The antibody Fv in this run covers a patch of loops and flanking helices on a Bacillaceae aminodeoxychorismate lyase, a surface that mixes acidic side chains with exposed backbone. Every structure and every change in binding described here is computed, and none has been measured.

Target: MKRTTRAFAAGMLFATTILAIVHYTNDKQYTTISEQQYEQIVAERNELAEKLEKQKKEIEKTTPSQKEKVYIYTLTIAKGEASRDVANRLEQAHIIDDAQSFLTYLDTHQLTRALRPGTYVVTSDMSYEQITKKITK

Starting Fv: VH: QVQLVQSGAEVKKPGASVKVSCKASGYTFNLALFNWVRQAPGQGLEWIGWIDTELDDTKYNEKFKGRVTMTRDTSISTAYMELSRLRSDDTAVYYCATGRSNRRYNLVYWGQGTLVTVSS VL: DIQMTQSPSSLSASVGDRVTITCKASQNIGTKLAWFQQKPGKAPKALIYSASLLQSGVPSRFSGSGSGTDFTLTISSLQPEDFATYYCQQYLNGVLTFGQGTKLEIK

In silico complex, binder last:
């Protein structure tokens, strides 16, 4: 039974988001996440998790060859954070296979300094382009 | 359904060149690295290089430096590998292979292979 | 240049056996390692990426482990269809290197 693994992962994602909000209130004007933005992020994360669970069940029914895990990760980018650290976390969360390949993609598109602080939901079936669009706009 | 379809077998003489094509379908061509890997009869796999089809950038195995050129034509979703100054030890099956856009070195899609025979 | 050395070069095993194939890198490659299966006359089939992550459609009897320089592919209960040659492949810094292969024969 893998309830513990999923509950732990979900708990860590919520805790990370909550801690980001608390840290920002202590130091300066808090403009990163409003209550409405927080609710939207949680709703998006929950909707994606539900879609992935339904898709997984449909795949298990129809074709055993599509028993691929799809990872979901809530990425929090701090102001001034190095793009290498962001890329490393994406690799560690199994969203991408190679942090350096992603950094090269960013650098070639002149986006290495264009990462926006914020909280984003990404999945392991997203392309470099899809991830980049989310975190640079 | 991703498919990589390669050009047909070739017979060449030493000193000639060969250009192998790899046409992709069911795949976003301009978001991938297309790798070329060869296998001589009874031997292991040998990486030749890759081309980034978006950036038109390449990386080659140093063994093939000066003899290999990789190109692409995005309008027909086709990658090419040209190997020049062929020798008899270049006789091999040549594969194209690629990964998903977020797992670019994870070679999950392979062409059927192209036999290149170099003999006098 | 990173060299990949597989052990053993060949082995024979019976259906149901646990089989272990190792791969050593000449320098630290982290977890940037893949495993492939190849049957005669066929293109290679990807089994594992990032040292331990199973590809879609690969039976769960296959598993990978290791980091740094020492890596292992394990087949927990060998099946007749697992007769093949197995290759490891590193991909650090966008340079790909295959091991020399391990031929697995079923007896």
């Amino acid at each position: 039974m893998k309830r513990t693994t999923r509950a732990f992962a979900a708990g860590m994602l919520f805790a990370t988001t909550i801690l980001a909000i608390v840290h920002y209130t202590n130091d300066k004007q808090y403009t990163t996440i409003s209550e409405q933005q927080y609710e939207q992020i949680v709703a998006e994360r929950n909707e994606l998790a539900e879609k992935l669970e339904k898709q997984k069940k449909e795949i298990e029914k129809t074709t055993p060859s599509q028993k691929e895990k799809v990872y979901i990760y809530t990425l929090t980018i701090a102001k001034g954070e190095a793009s290498r650290d962001v890329a490393n976390r994406l690799e560690q969360a199994h969203i991408i296979d190679d942090a350096q390949s992603f950094l090269t993609y960013l650098d070639t598109h002149q986006l290495t300094r264009a990462l926006r602080p914020g909280t984003y939901v990404v999945t392991s079936d997203m392309s470099y382009e899809q991830i980049t669009k989310k975190i640079t706009k | 359904q991703v498919q990589l379809v390669q050009s047909g077998a070739e017979v060449k003489k030493p000193g000639a060149s060969v250009k192998v094509s790899c046409k992709a379908s069911g795949y976003t061509f301009n978001l991938a690295l297309f790798n070329w890997v060869r296998q001589a009869p009874g031997q292991g796999l040998e990486w030749i290089g890759w081309i980034d089809t978006e950036l038109d950038d390449t990386k080659y195995n140093e063994k093939f430096k000066g003899r290999v050129t990789m190109t692409r034509d995005t309008s027909i979703s086709t990658a090419y590998m040209e190997l020049s100054r062929l020798r008899s030890d270049d006789t091999a099956v040549y594969y194209c292979a690629t990964g998903r856009s977020n797992r670019r070195y994870n070679l999950v899609y392979w062409g059927q292979g192209t036999l290149v025979t170099v003999s006098s | 240049d990173i060299q990949m050395t597989q052990s053993p070069s060949s082995l024979s095993a019976s259906v149901g056996d646990r089989v272990t194939i190792t791969c050593k890198a000449s320098q630290n490659i982290g977890t940037k390692l893949a495993w492939f299966q190849q049957k005669p006359g066929k293109a290679p089939k990807a089994l594992i990426y990032s040292a331990s992550l199973l590809q879609s459609g690969v039976p769960s009897r296959f598993s990978g482990s290791g980091s740094g320089t020492d890596f292992t592919l394990t087949i927990s209960s060998l099946q007749p269809e697992d007769f093949a040659t197995y290759y490891c492949q590193q991909y650090l810094n966008g340079v790909l290197t295959f091991g020399q292969g391990t031929k697995l024969e079923i007896k």

Numbering is sequential along each chain. Antibody residues are marked HC or LC, for heavy and light chain, and unmarked residues belong to the target. At the outset, CDR-H3 lies against Ile95 to Asp98 and Ser124 to Tyr128, with HC Arg100 and HC Arg103 both reaching Glu68. LC Lys32 pairs with Glu91 and Asp98, while CDR-H2 touches Thr108 and His109.

The first mutant, with leucine in place of HC Arg103, is predicted to be affinity-enhancing. The arginine forms a salt bridge with Glu68 and rests against Asp97. Leucine gives up the bridge but lies against both Ile96 and Asp97, and HC Asn102 loses a hydrogen bond to the Met126 backbone. With HC Arg100 also serving Glu68, nonpolar contact may be worth more here than a second charge. This mutant becomes the parent sequence.

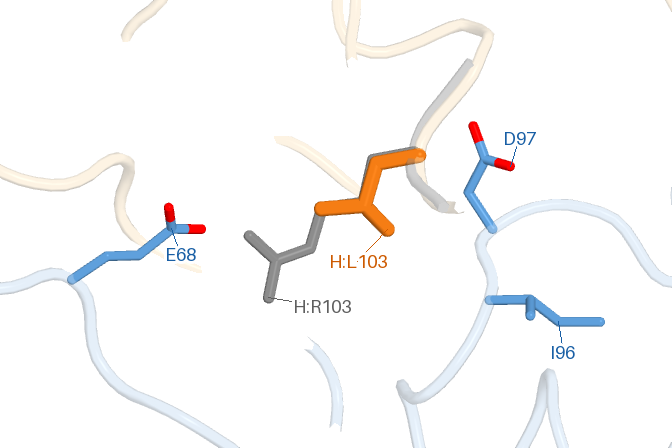
Leucine in place of HC Arg103 near Glu68, Ile96 and Asp97, with the old side chain gray, the new one orange and target residues blue. In every panel, a dashed line is a polar contact in that particular model; the text follows the consensus of the predictions, so the two can differ.

With aspartate in place of LC Tyr49 and arginine in place of LC Ser56, modelled binding is weaker than in the parent sequence. The tyrosine had grazed Tyr71 and the serine had rested on Glu68, but the mutant finds no reliable pose. Either the added acid or the bulky arginine could be responsible, and neither is kept.

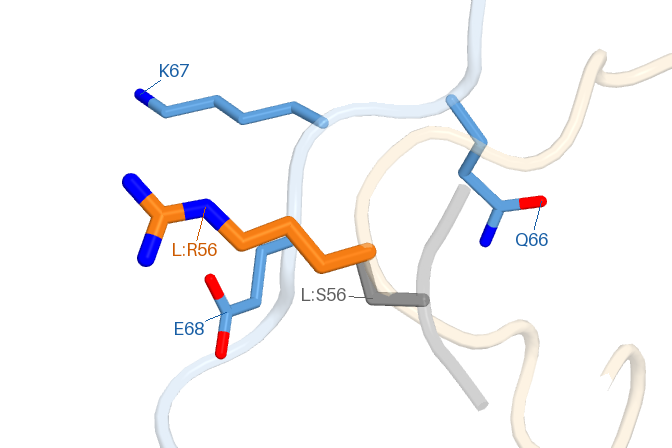
Arginine in place of LC Ser56, with Gln66, Lys67 and Glu68.

Put valine in place of LC Leu54 and glycine in place of LC Ser56, and predicted binding improves. The pose shifts: valine meets Gln66, where leucine had no steady partner, and glycine only brushes Gln66 to Glu68. LC Gly57 and LC Val58 now form backbone-to-backbone hydrogen bonds with Gln66, and LC Ser60 settles against it. Smaller side chains plausibly let the two backbones approach, though the credit cannot be divided. Both mutations carry forward.

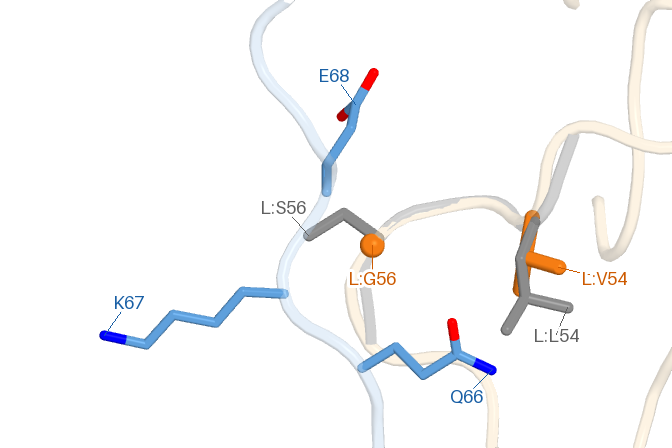
Valine in place of LC Leu54 and glycine in place of LC Ser56, beside Gln66, Lys67 and Glu68.

Proline in place of LC Lys32 is computed to be strongly affinity-reducing. Lysine bridges Glu91 and Asp98 and donates a hydrogen bond to the Asp97 backbone. Proline can do none of this and may also distort CDR-L1. No dependable pose emerges, and the lysine stays.

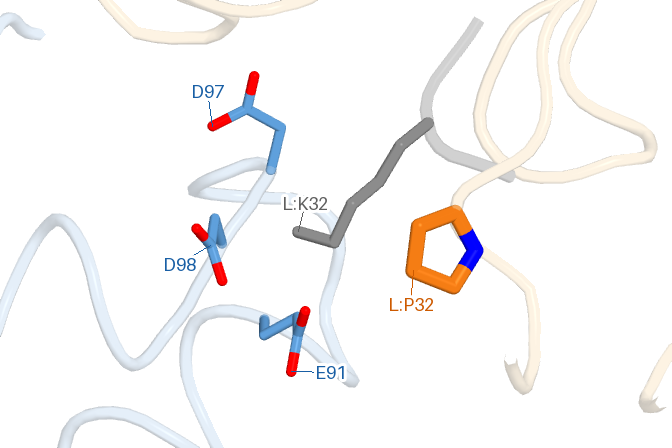
Proline in place of LC Lys32, with Glu91, Asp97 and Asp98.

In the mutant with methionine in place of HC Asn102, predicted binding is far weaker than in the parent sequence. Asparagine hydrogen-bonds to the backbones of Ile95 and Ser124, pairs its own backbone with Asp97, and nestles against Met126 and Tyr128. Methionine lacks the amide that ties these segments together, which probably explains why the complex cannot be placed with confidence. The mutation is dropped.

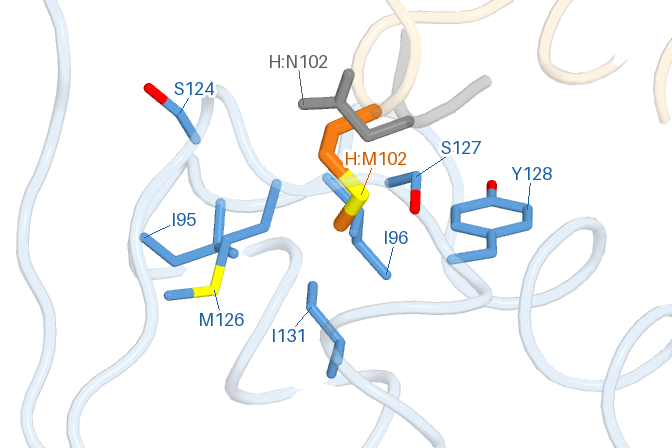
Methionine in place of HC Asn102, among residues including Ile95, Ser124, Met126 and Tyr128.

Introduce phenylalanine in place of LC Tyr91 and you get a predicted improvement in binding. Tyrosine scarcely reaches Asp97, whereas phenylalanine sits against it. Removing the hydroxyl may let the ring fit more closely. The phenylalanine joins the parent sequence.

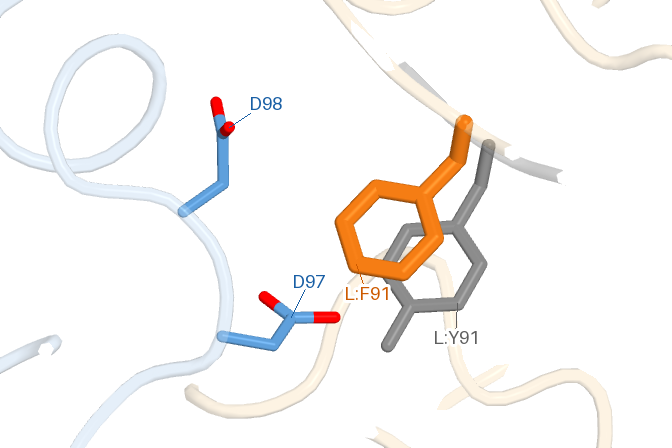
Phenylalanine in place of LC Tyr91, beside Asp97 and Asp98.

Aspartate in place of HC Leu31, combined with arginine in place of HC Leu103, is predicted to be sharply affinity-reducing. HC position 31 has no steady contact before or after. Arginine recovers the Glu68 salt bridge but leaves Ile96, and HC Asn102 regains its bond to Met126 and touches Ser127. Meanwhile, two hydrogen bonds to target backbone disappear, from HC Ser101 to Tyr128 and from LC Lys32 to Asp97. Those losses may outweigh the gains, and the pair is set aside.

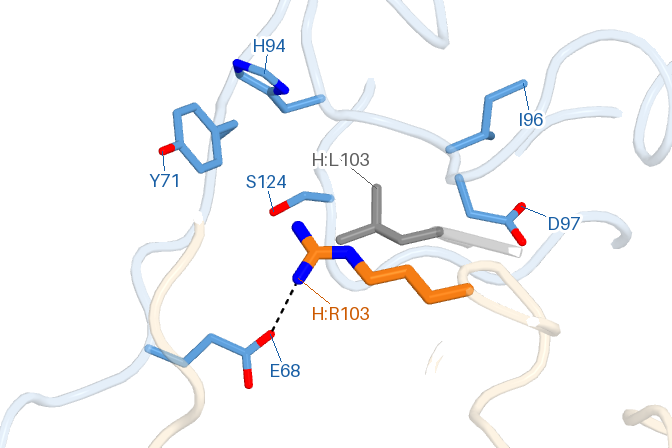
Arginine in place of HC Leu103, with neighbours including Glu68, Ile96 and Asp97.

With lysine in place of HC Ser101 and asparagine in place of HC Tyr105, computed binding is much weaker than in the parent sequence. Lysine still touches Ser127 but lacks serine's hydrogen bond to the Tyr128 backbone. Asparagine keeps the main-chain bond to Asp97 but loses the ring's contact with Asp98. Either loss could matter, so the parent sequence stands without a clear culprit.

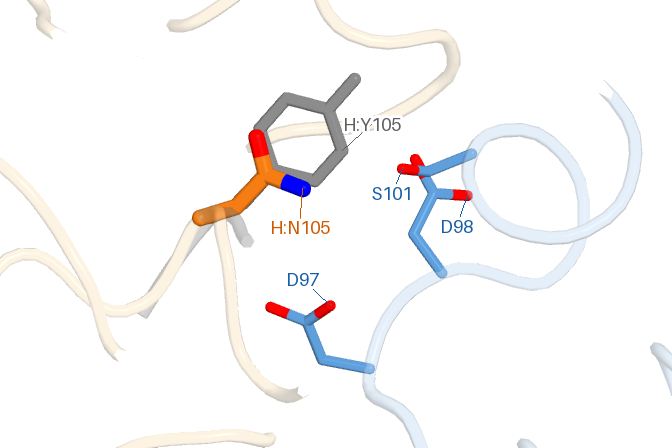
Asparagine in place of HC Tyr105, with the target's Asp97, Asp98 and Ser101.

Combine aspartate in place of HC Leu31 with glutamate in place of HC Val108, and the prediction is better binding. Neither original residue has a steady contact, nor does the aspartate, and the glutamate actually brings a like charge near Glu68. LC Tyr49 does come to rest on Glu68, but the contacts explain the gain poorly. Both mutations are retained.

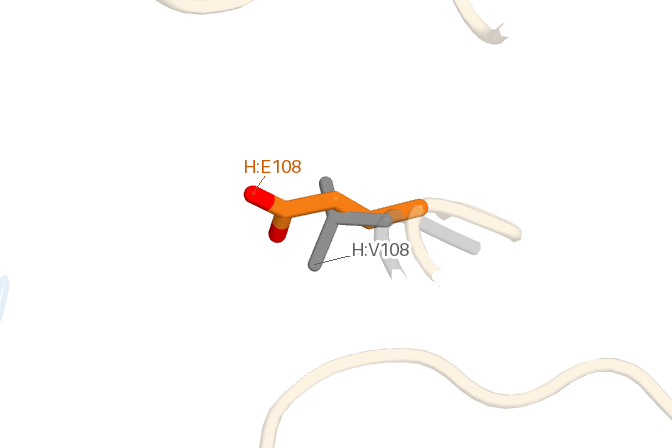
Glutamate in place of HC Val108, with no target residue close enough to be drawn.

Arginine in place of LC Lys32 is modelled as affinity-reducing. Both salt bridges, to Glu91 and Asp98, survive, but the hydrogen bond to the Asp97 backbone goes, and HC Asp31 ends up near the like charge of Glu129. Positive charge alone seems insufficient, perhaps because lysine's compact amino group fits all three partners better. Lysine remains.

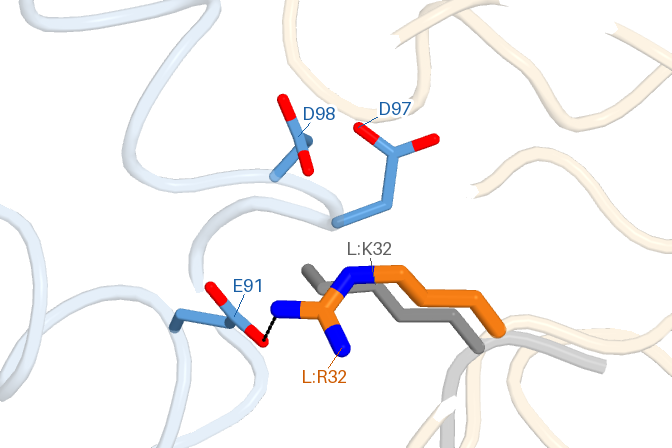
Arginine in place of LC Lys32, with Glu91, Asp97 and Asp98.

With phenylalanine in place of HC Tyr105 and threonine in place of LC Val95, predicted binding is about as strong as in the parent sequence. Phenylalanine preserves the main-chain bond to Asp97 and the contact with Asp98, while LC position 95 has no steady partner either way. HC Asn106 adds a main-chain bond to Asp97, to no evident benefit. Neither mutation is adopted.

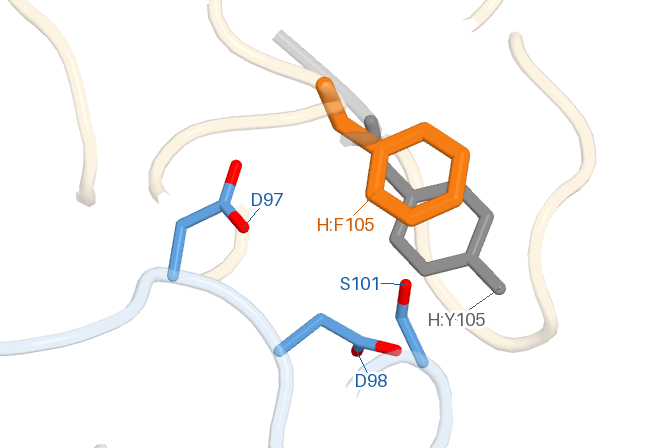
Phenylalanine in place of HC Tyr105 in the double mutant, with the target's Asp97, Asp98 and Ser101.

Introduce phenylalanine in place of HC Tyr105 by itself and there is essentially no shift in computed binding. The same contacts with Asp97 and Asp98 persist, suggesting that the hydroxyl is dispensable. The parent sequence keeps its tyrosine.

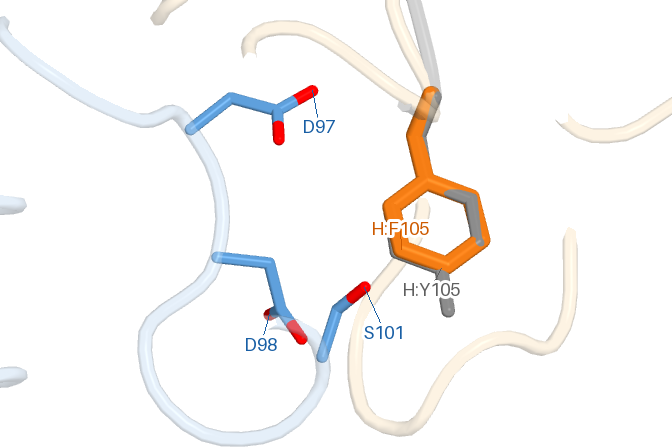
Phenylalanine in place of HC Tyr105 alone, with the target's Asp97, Asp98 and Ser101.

Glycine in place of LC Asn93 is predicted to be roughly affinity-neutral. Neither residue engages the target steadily, so there is little to gain or lose, and the mutation is not kept.

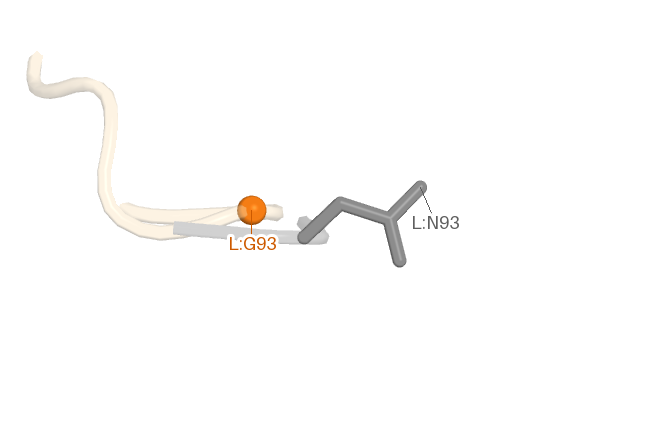
Glycine in place of LC Asn93, with no target residue near enough to show.

In the mutant with isoleucine in place of HC Leu55 and arginine in place of HC Leu103, modelled binding roughly matches the parent sequence. Isoleucine loosens the contact with Thr108. Arginine stays against Asp97, bridges Glu68 and hydrogen-bonds to the Ser124 backbone, and HC Asn102 again bonds to Met126. However, LC Tyr49 loses both its hydrogen bond and its packing with Glu68, so gains and losses may cancel. The cost of this arginine appears to depend on the surrounding sequence. The parent sequence is unchanged.

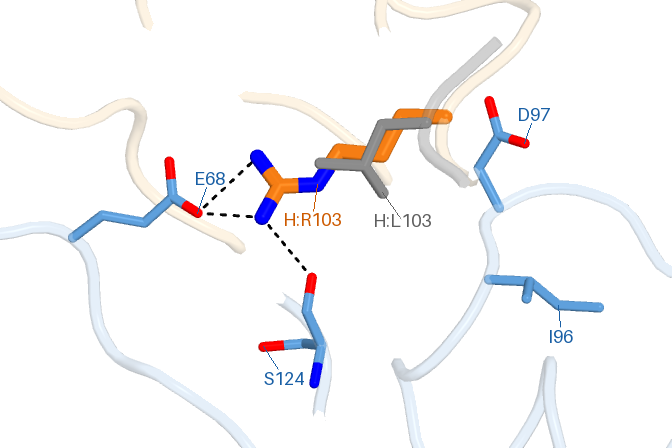
Arginine in place of HC Leu103, with Glu68, Ile96, Asp97 and Ser124.

Put tyrosine in place of HC Asn102 and predicted binding declines steeply. No credible pose remains, as with methionine. A large ring probably cannot fit where the small amide bonds to the Ile95 and Ser124 backbones, and the asparagine stays.

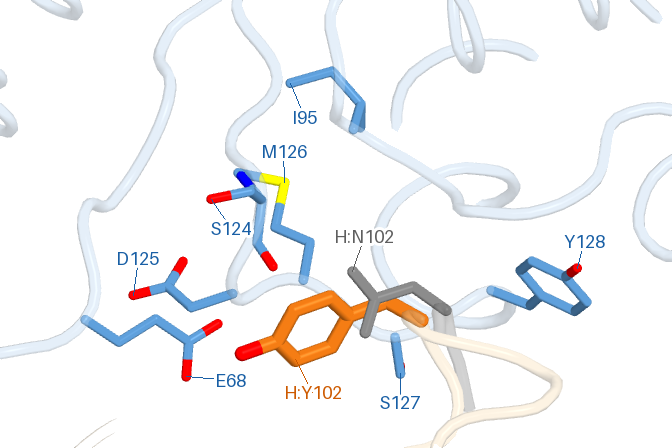
Tyrosine in place of HC Asn102, laid onto the parent sequence's pose near Ile95, Ser124, Met126 and Tyr128.

The best design overall therefore carries HC Asp31, HC Leu103 and HC Glu108, with LC Val54, LC Gly56 and LC Phe91. Its modelled interface is confident, and it is predicted to bind far better than the starting Fv.

Final Fv: VH: QVQLVQSGAEVKKPGASVKVSCKASGYTFNDALFNWVRQAPGQGLEWIGWIDTELDDTKYNEKFKGRVTMTRDTSISTAYMELSRLRSDDTAVYYCATGRSNLRYNLEYWGQGTLVTVSS VL: DIQMTQSPSSLSASVGDRVTITCKASQNIGTKLAWFQQKPGKAPKALIYSASLVQGGVPSRFSGSGSGTDFTLTISSLQPEDFATYYCQQFLNGVLTFGQGTKLEIK

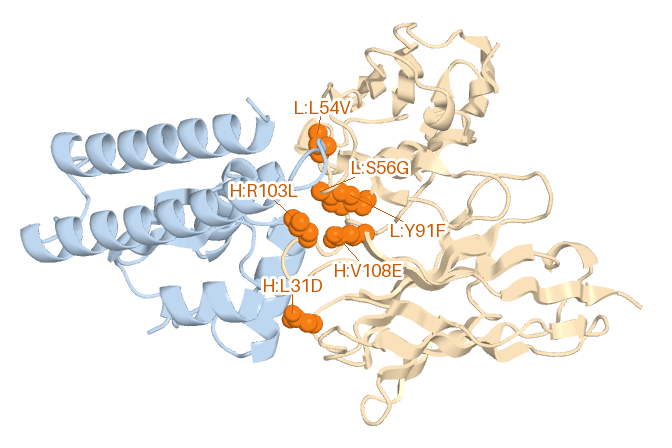
The final complex, with the target pale blue, the antibody pale orange and side chains that differ from the start as orange spheres.

Against this target, the predictions favor a small amide at HC 102 to reach the Ile95 and Ser124 backbones, and lysine at LC 32 to engage Glu91, Asp97 and Asp98 together. Around that core they favor leucine at HC 103 and phenylalanine at LC 91, both lying against Asp97. Less certainly, since these changed in pairs, they support serine at HC 101, an aromatic ring at HC 105, and small residues at LC 54 and LC 56 that let the backbone meet Gln66. They argue against bulk at HC 102, against proline or arginine at LC 32, and against assuming that an acidic surface will reward every added positive charge.